# Shaping an antibody interface against ribosomal protein bS6

The target was bS6, a protein of the small subunit of the bacterial ribosome. The site spanned a largely hydrophobic sheet, bordered by loops and by helices rich in charged side chains.

Target sequence: MTKRRKKLKNYEVLTVFKASLDADEIDKNLSKIEENVNKFEGKIVKVEKIGRKKLAYDIQKFSDGYFVNQIVALPAEKVKEFRRMLKLNDNILRIMLLDITEKAAV

The starting binder, an antibody Fv: VH: QVQLQQSGPGLVKPSQTLSLTCAISGDSILAVFPTLNWIRQSPSRGLEWLGRILVIGLPRNDYALSVKSRITINPDTSKNQFSLQLNSVTPEDTAVYYCARILLDIDEYDSIWGQGTLVTVSS VL: DIQMTQSPSSLSASVGDRVTITCRASQTIDEFLAWYQQKPGKAPKLLIYAADNLESGVPSRFSGSGSGTDFTLTISSLQPEDFATYYCQQYGGYFTFGQGTKVEIK

Predicted structure:
Amino acid sequence: MTKRRKKLKNYEVLTVFKASLDADEIDKNLSKIEENVNKFEGKIVKVEKIGRKKLAYDIQKFSDGYFVNQIVALPAEKVKEFRRMLKLNDNILRIMLLDITEKAAV
Amino acid sequence: QVQLQQSGPGLVKPSQTLSLTCAISGDSILAVFPTLNWIRQSPSRGLEWLGRILVIGLPRNDYALSVKSRITINPDTSKNQFSLQLNSVTPEDTAVYYCARILLDIDEYDSIWGQGTLVTVSS
Amino acid sequence: DIQMTQSPSSLSASVGDRVTITCRASQTIDEFLAWYQQKPGKAPKLLIYAADNLESGVPSRFSGSGSGTDFTLTISSLQPEDFATYYCQQYGGYFTFGQGTKVEIK
């Protein structure tokens, strides 16, 4: 039988948050990301809070960052808008986004 | 300015291990969210990506399927370097080898390549 | 692996000609495509990223277009220094390159 689900691609999204955020503020930011992913007809597949890591040099005057890795399923045509919304989040220092649809990673 | 400088032998015998090193100057191997890549080029096959390391937060290696069983890429943070080891080489591994830092941040795409090293695999 | 197929493999053109090179991906890569120029004895040089974004310092006669699977590099008025081999490369996940297009100037 042919599946009727909208075709989604899997993306690995590594986000570095400002170290000034506490645990509740991190969770609020992750909830907002999930809201946007749902709005784009995608879903959050996995969230891994890596935690606080020292940076080799300052980014926006922060010497530390809070690292979160996510696996996000999105329609391919929504990825550019998703990146733009992440870019507009003032709490995020750096973002790396990779298409992992073919990868057998967790 | 970020610069990548390659070193390593240009002649390797069949069945031996090809070893190359890429030194980064002007930036830390750990300071930016780059992928640190090895790419090779032969006259007949063009450019072929071999693999990369991601060092930030969640260290991991991604290897091309064609070489996955033979390749190792390692960082050496004390020397601000990363290396390629390719085991059990044959003449088909003869190529110019490049290291490249390819930044995949959504705001700071960049691609900086080493000078290239011709490695000949011959008896 | 995602295969990238360039066309043509080679071409000859005169100074001032409009040159078009195409690249096709075996599956969708969204806009995650770069174009490189390589001259003999040199490492590849980035021209265009994200399908249509011109890298800093690259002449405006270079432009890119496309999304999904079909991409085009255009040189609007070929110059003598544009003699080179051009490669497309997808970077959405594991990197793969096209086989190259050699541009010769008559």

All complexes described here were modelled, so every outcome was a prediction rather than a measurement. Binder residues carry H: for the heavy chain or L: for the light chain, and target residues have no prefix. Numbering is sequential along each chain.

## CDR-L3 and the edge of the sheet

The first candidate carried L:p.Gly92Leu, and predicted affinity rose. Leucine kept the backbone hydrogen bond that glycine had made with Asp99, while L:Thr28 lost its bond to Lys9. These contacts did not explain the gain, though leucine may have steadied a flexible loop. This became the current lead.

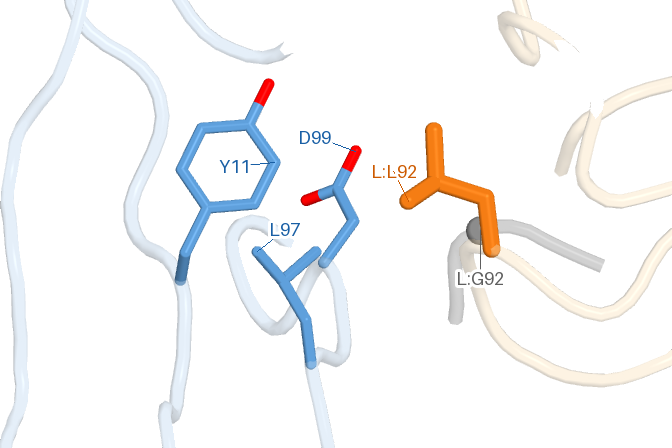
L:p.Gly92Leu beside Tyr11, Leu97 and Asp99, with the old residue in gray, the new one in orange and target residues in blue. Dashes in these pictures mark polar contacts in a single prediction; some don't hold up in repeat predictions, and the text doesn't count them.

With L:p.Tyr91Lys/p.Gly93Leu, the modelled interface deteriorated sharply. L:Lys91, like the tyrosine, only grazed Leu98, while L:Leu93 reached Glu102 and Lys103, where glycine had merely brushed Asp99. Farther away, H:Asp105 lost its packing against Arg94 and its bond to the Ile95 backbone. Either substitution could have been responsible, and both were dropped.

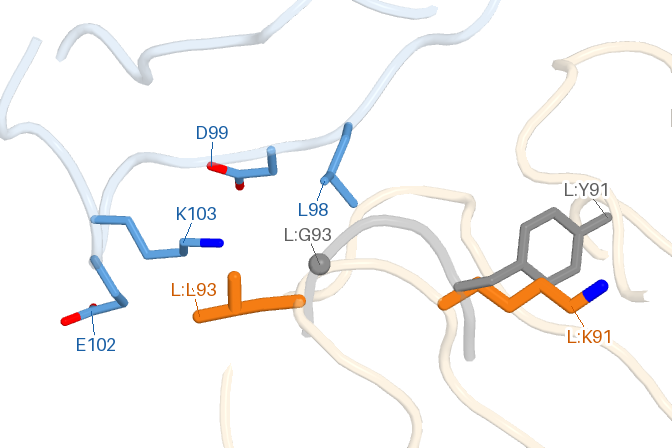
L:p.Tyr91Lys/p.Gly93Leu with Leu98, Asp99, Glu102 and Lys103.

## The heavy-chain loops across the sheet

The H:p.Val32Ser candidate was predicted to bind more weakly than the current lead. In CDR-H1, valine had rested against Leu55 and Phe67. Serine kept Leu55 and bonded to the Ala56 backbone but let go of Phe67, apparently a poor trade.

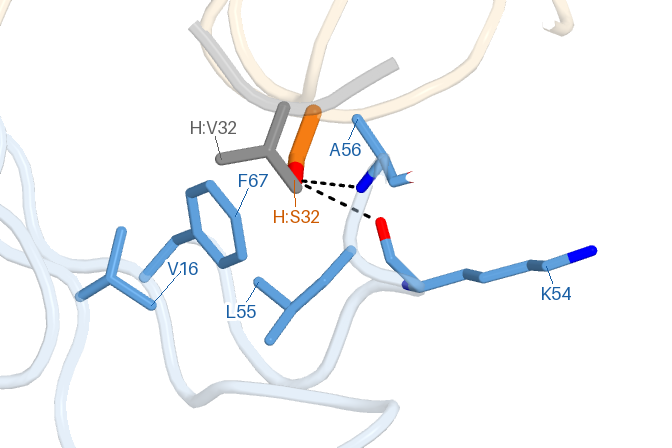
H:p.Val32Ser near Leu55, Ala56 and Phe67.

H:p.Arg60Lys/p.Asp107Asn left predicted affinity about level and was not retained. In CDR-H2, lysine reproduced arginine's salt bridge with Glu12 and its closeness to the similarly charged Lys103. In CDR-H3, asparagine still lay against Lys87 but gave up the salt bridge. New packing elsewhere, including H:Ile56 against Ile50, may have compensated.

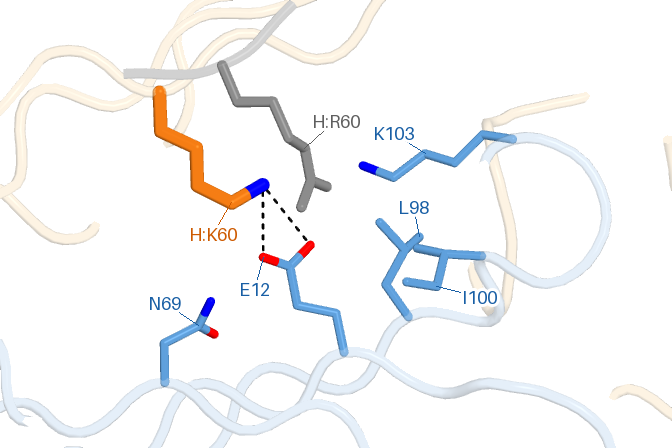
H:p.Arg60Lys with Glu12, Asn69 and Lys103.

Next came H:p.Gly57Pro, and the modelled interface improved. Glycine in this CDR-H2 position had scarcely reached Ile50 and Lys53, whereas proline settled against Leu14, Ile50 and Phe67. L:Leu92 also gained contact with Tyr11. The ring plausibly covered a hydrophobic patch while restraining the loop, and the candidate became the current lead.

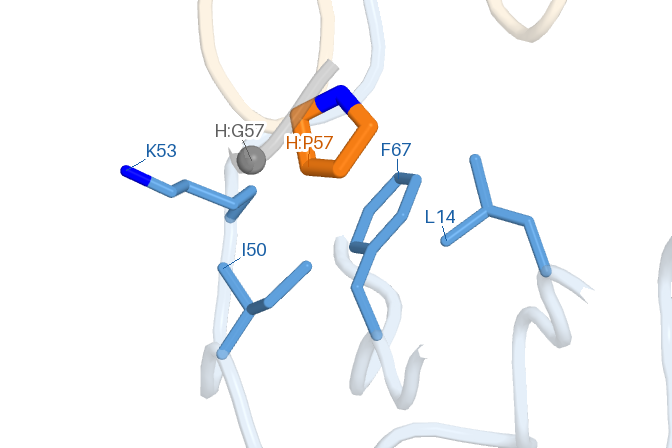
H:p.Gly57Pro among Leu14, Ile50, Lys53 and Phe67.

H:p.Phe33Met, in CDR-H1, was predicted to be harmless but brought no advantage. Methionine preserved the ring's contacts with Leu14, Val16, Arg94, Ile95 and Met96 and added Phe67. A long, flexible hydrophobic chain seemed able to stand in for the aromatic ring, but the current lead kept phenylalanine.

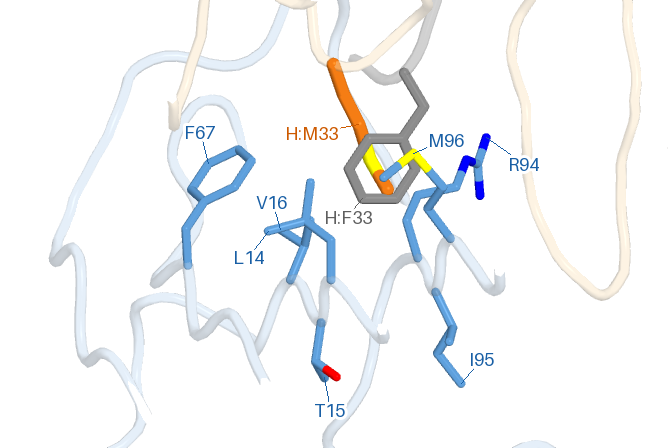
H:p.Phe33Met with Leu14, Val16, Phe67, Arg94 and Met96.

Predicted affinity fell with H:p.Pro57Val. Valine touched Leu14, Ile50 and Phe67 just as proline had, but neighbouring H:Leu58 lost Ile50, and light-chain contacts with Ala76 and Tyr11 disappeared. This suggested that proline contributed backbone shape as well as a nonpolar surface, and it stayed.

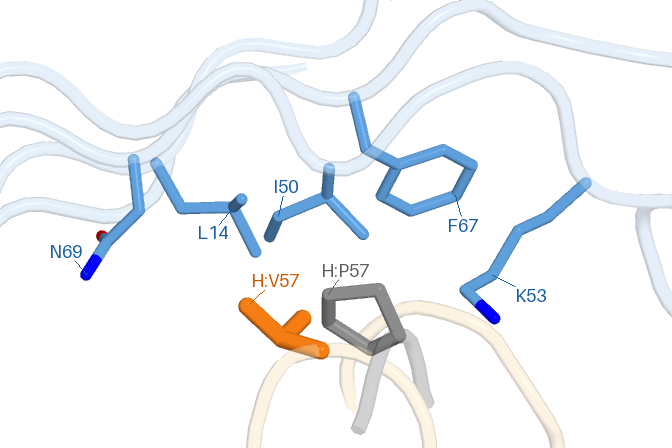
H:p.Pro57Val beside Leu14, Ile50 and Phe67.

## CDR-L1 and CDR-H3 along the helix

The substitution L:p.Phe32Tyr was predicted to be harmful. Tyrosine maintained the packing against Arg83 and added a hydrogen bond to it, but H:Arg52 lost Leu98 and L:Leu92 lost Tyr11. Perhaps the new bond did not repay the cost of taking a hydroxyl out of water and fitting it in.

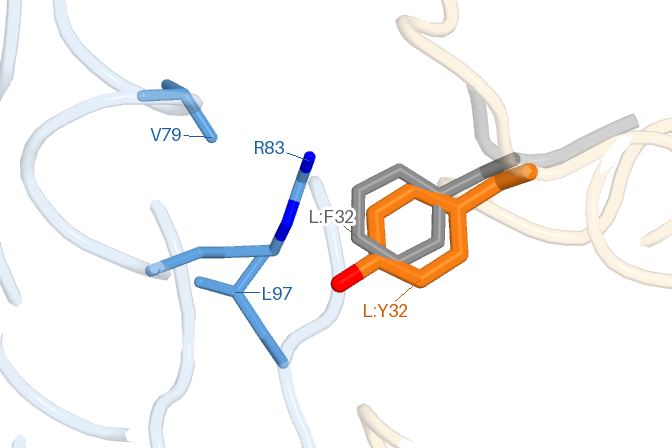
L:p.Phe32Tyr with Val79, Arg83 and Leu97.

The candidate bearing H:p.Ala31Ser/p.Ile106Leu was predicted to bind more weakly. Alanine had leaned on Tyr57, while serine only skimmed Ala56. Leucine retained isoleucine's packing against Arg83 and Ile95 and its backbone bond to Ile95, although L:Asp30 lost contact with Lys80. Losing Tyr57 was a plausible cause, but neither substitution was tested alone, and neither was kept.

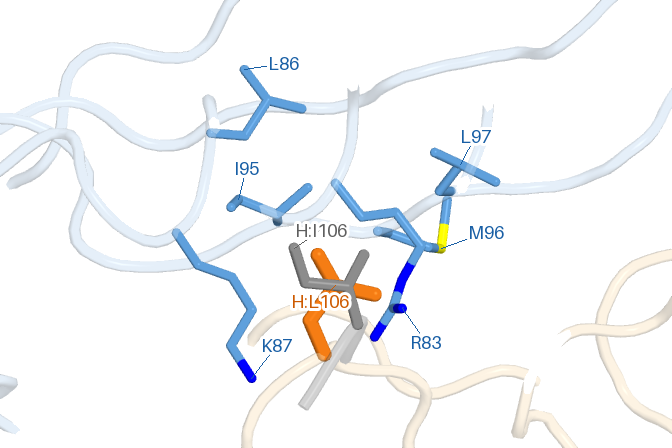
H:p.Ile106Leu near Arg83, Lys87 and Ile95.

With H:p.Pro34Ile/p.Asp107Leu, predicted affinity rose, and both substitutions entered the current lead. Neither proline nor isoleucine at H:34 made steady contact with the target. H:Leu107 stayed against Lys87 but surrendered aspartate's salt bridges to Arg83 and Lys87. Meanwhile, H:Asp105 gained a salt bridge with Arg94, H:Pro57 reached Lys53 and L:Asp30 reached Val79. The loops may have resettled, though the credit could not be divided.

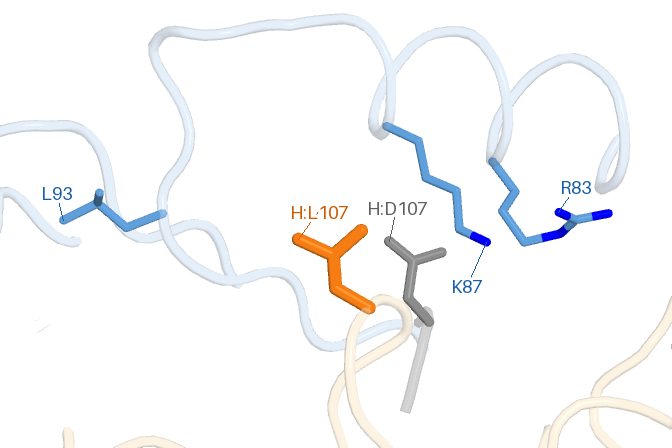
H:p.Asp107Leu with Arg83, Lys87 and Leu93.

L:p.Gln27Pro made little difference to predicted affinity and was set aside. Glutamine had hydrogen-bonded to Asp99, whereas proline found no lasting partner, so that bond seemed to contribute little.

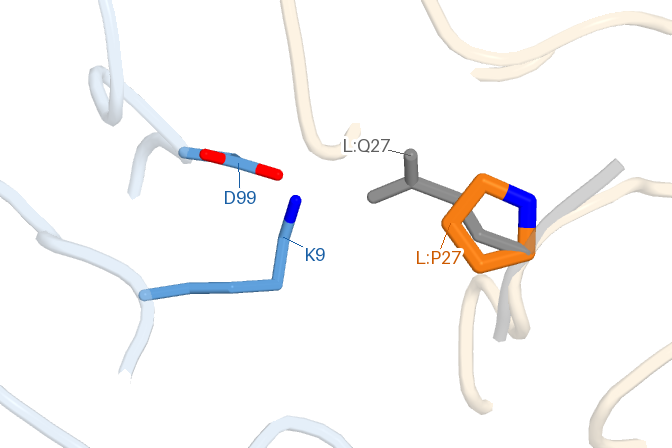
L:p.Gln27Pro beside Lys9 and Asp99.

The following candidate, H:p.Leu107Asp/L:p.Asp30Phe, was predicted to bind more tightly and became the current lead. The restored H:Asp107 recovered its salt bridge with Lys87. L:Phe30 kept aspartate's contact with Val79 but lost the packing against Lys80 and the salt bridge with Arg83. Among other shifts, L:Gln27 gained a hydrogen bond to Lys9. A nonpolar partner may have suited Val79, or the recovered charge pair may have mattered more.

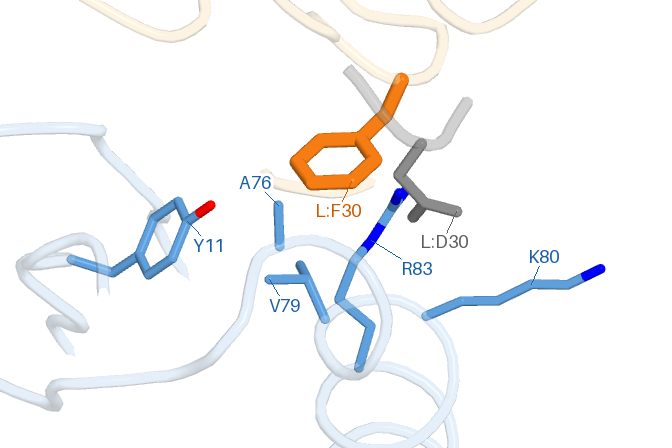
L:p.Asp30Phe with Tyr11, Val79, Lys80 and Arg83.

## CDR-H1 and the centre of the sheet

Predicted affinity fell steeply with H:p.Phe33Ile. Isoleucine held on to Leu14, Arg94 and Met96 but lost Val16 and Ile95, and the hydrogen bonds from H:Asp27 and H:Ser28 to Tyr57 vanished. Since methionine had been tolerated, the likely problem was isoleucine's shorter, branched shape rather than the missing ring.

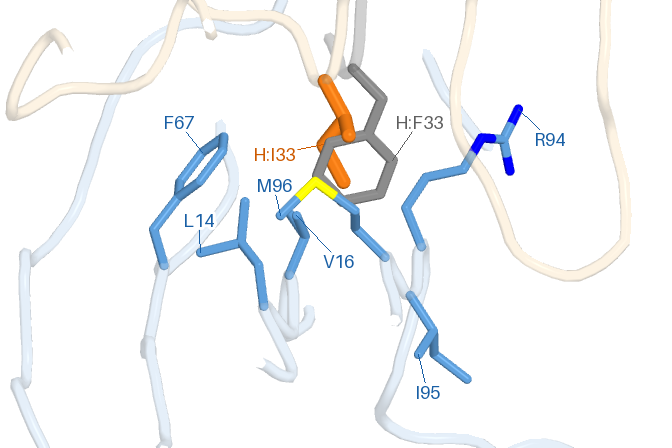
H:p.Phe33Ile among Leu14, Val16, Arg94, Ile95 and Met96.

H:p.Val32Glu was predicted to be harmful. Glutamate kept valine's contact with Phe67 and added packing against Leu55, a bond to the Ala56 backbone and a salt bridge with Arg94. However, H:Ser28 and H:Ala31 lost Tyr57, and H:Leu54 lost Met96. As with serine, a polar side chain seemed ill suited to this hydrophobic spot, despite its new bonds.

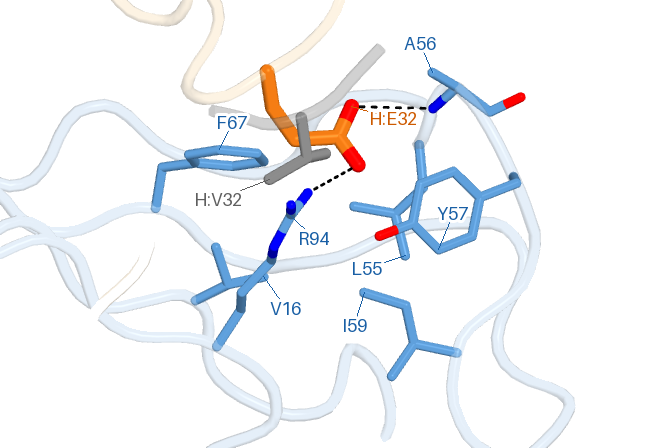
H:p.Val32Glu near Leu55, Ala56, Tyr57, Phe67 and Arg94.

With H:p.Phe33Met/p.Leu58Ile, the modelled interface deteriorated, and the current lead stood. This time methionine missed Val16, while H:Ile58 touched Ile50 as leucine had. The bonds from H:Ser28 to Tyr57 and from L:Gln27 to Lys9 were lost. Methionine's earlier neutrality cast suspicion on H:Ile58, but the surrounding design had changed since then.

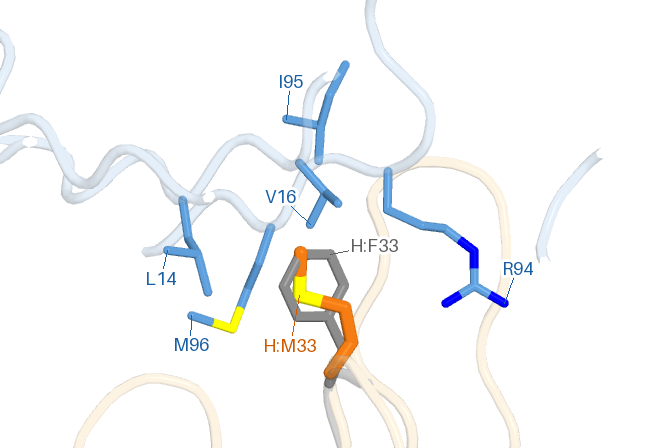
H:p.Phe33Met with Leu14, Val16, Arg94, Ile95 and Met96.

## The whole interface

The best design combined H:p.Pro34Ile/p.Gly57Pro with L:p.Asp30Phe/p.Gly92Leu. It was predicted to bind far more tightly than the starting antibody, and its interface was modelled with confidence.

Its sequence: VH: QVQLQQSGPGLVKPSQTLSLTCAISGDSILAVFITLNWIRQSPSRGLEWLGRILVIPLPRNDYALSVKSRITINPDTSKNQFSLQLNSVTPEDTAVYYCARILLDIDEYDSIWGQGTLVTVSS VL: DIQMTQSPSSLSASVGDRVTITCRASQTIFEFLAWYQQKPGKAPKLLIYAADNLESGVPSRFSGSGSGTDFTLTISSLQPEDFATYYCQQYLGYFTFGQGTKVEIK

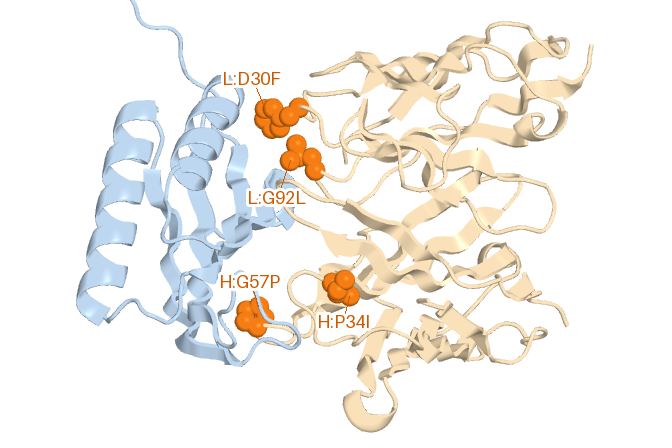
The final complex, with the target in pale blue, the binder in pale orange and side chains that differ from the start as orange spheres.

The predictions favored well-fitted hydrophobic cover for the sheet: a large side chain such as phenylalanine at H:33 reaching Val16 and Ile95, valine at H:32 against Phe67, and proline at H:57 over Leu14 and Ile50. Backbone hydrogen bonds joined H:Ile106 to Ile95 and L:Leu92 to Asp99, with leucine preferred to glycine at L:92. Beside the helix, phenylalanine suited L:32. The benefits of L:Phe30, and of H:Ile34 away from the contact surface, were less certain because each arrived in a pair.

Around this core, the favored design matched charges, setting H:Arg60 against Glu12 and acidic side chains at L:31, H:107, H:105 and H:62 against Arg83, Lys87, Arg94 and Lys103, although the charge at H:107 appeared negotiable. The predictions argued against polar residues at H:32, isoleucine at H:33, valine at H:57, tyrosine at L:32 and the lysine–leucine pair flanking L:92. They also disfavored the candidates that loosened CDR-H1's hold on Tyr57, even when new contacts formed elsewhere.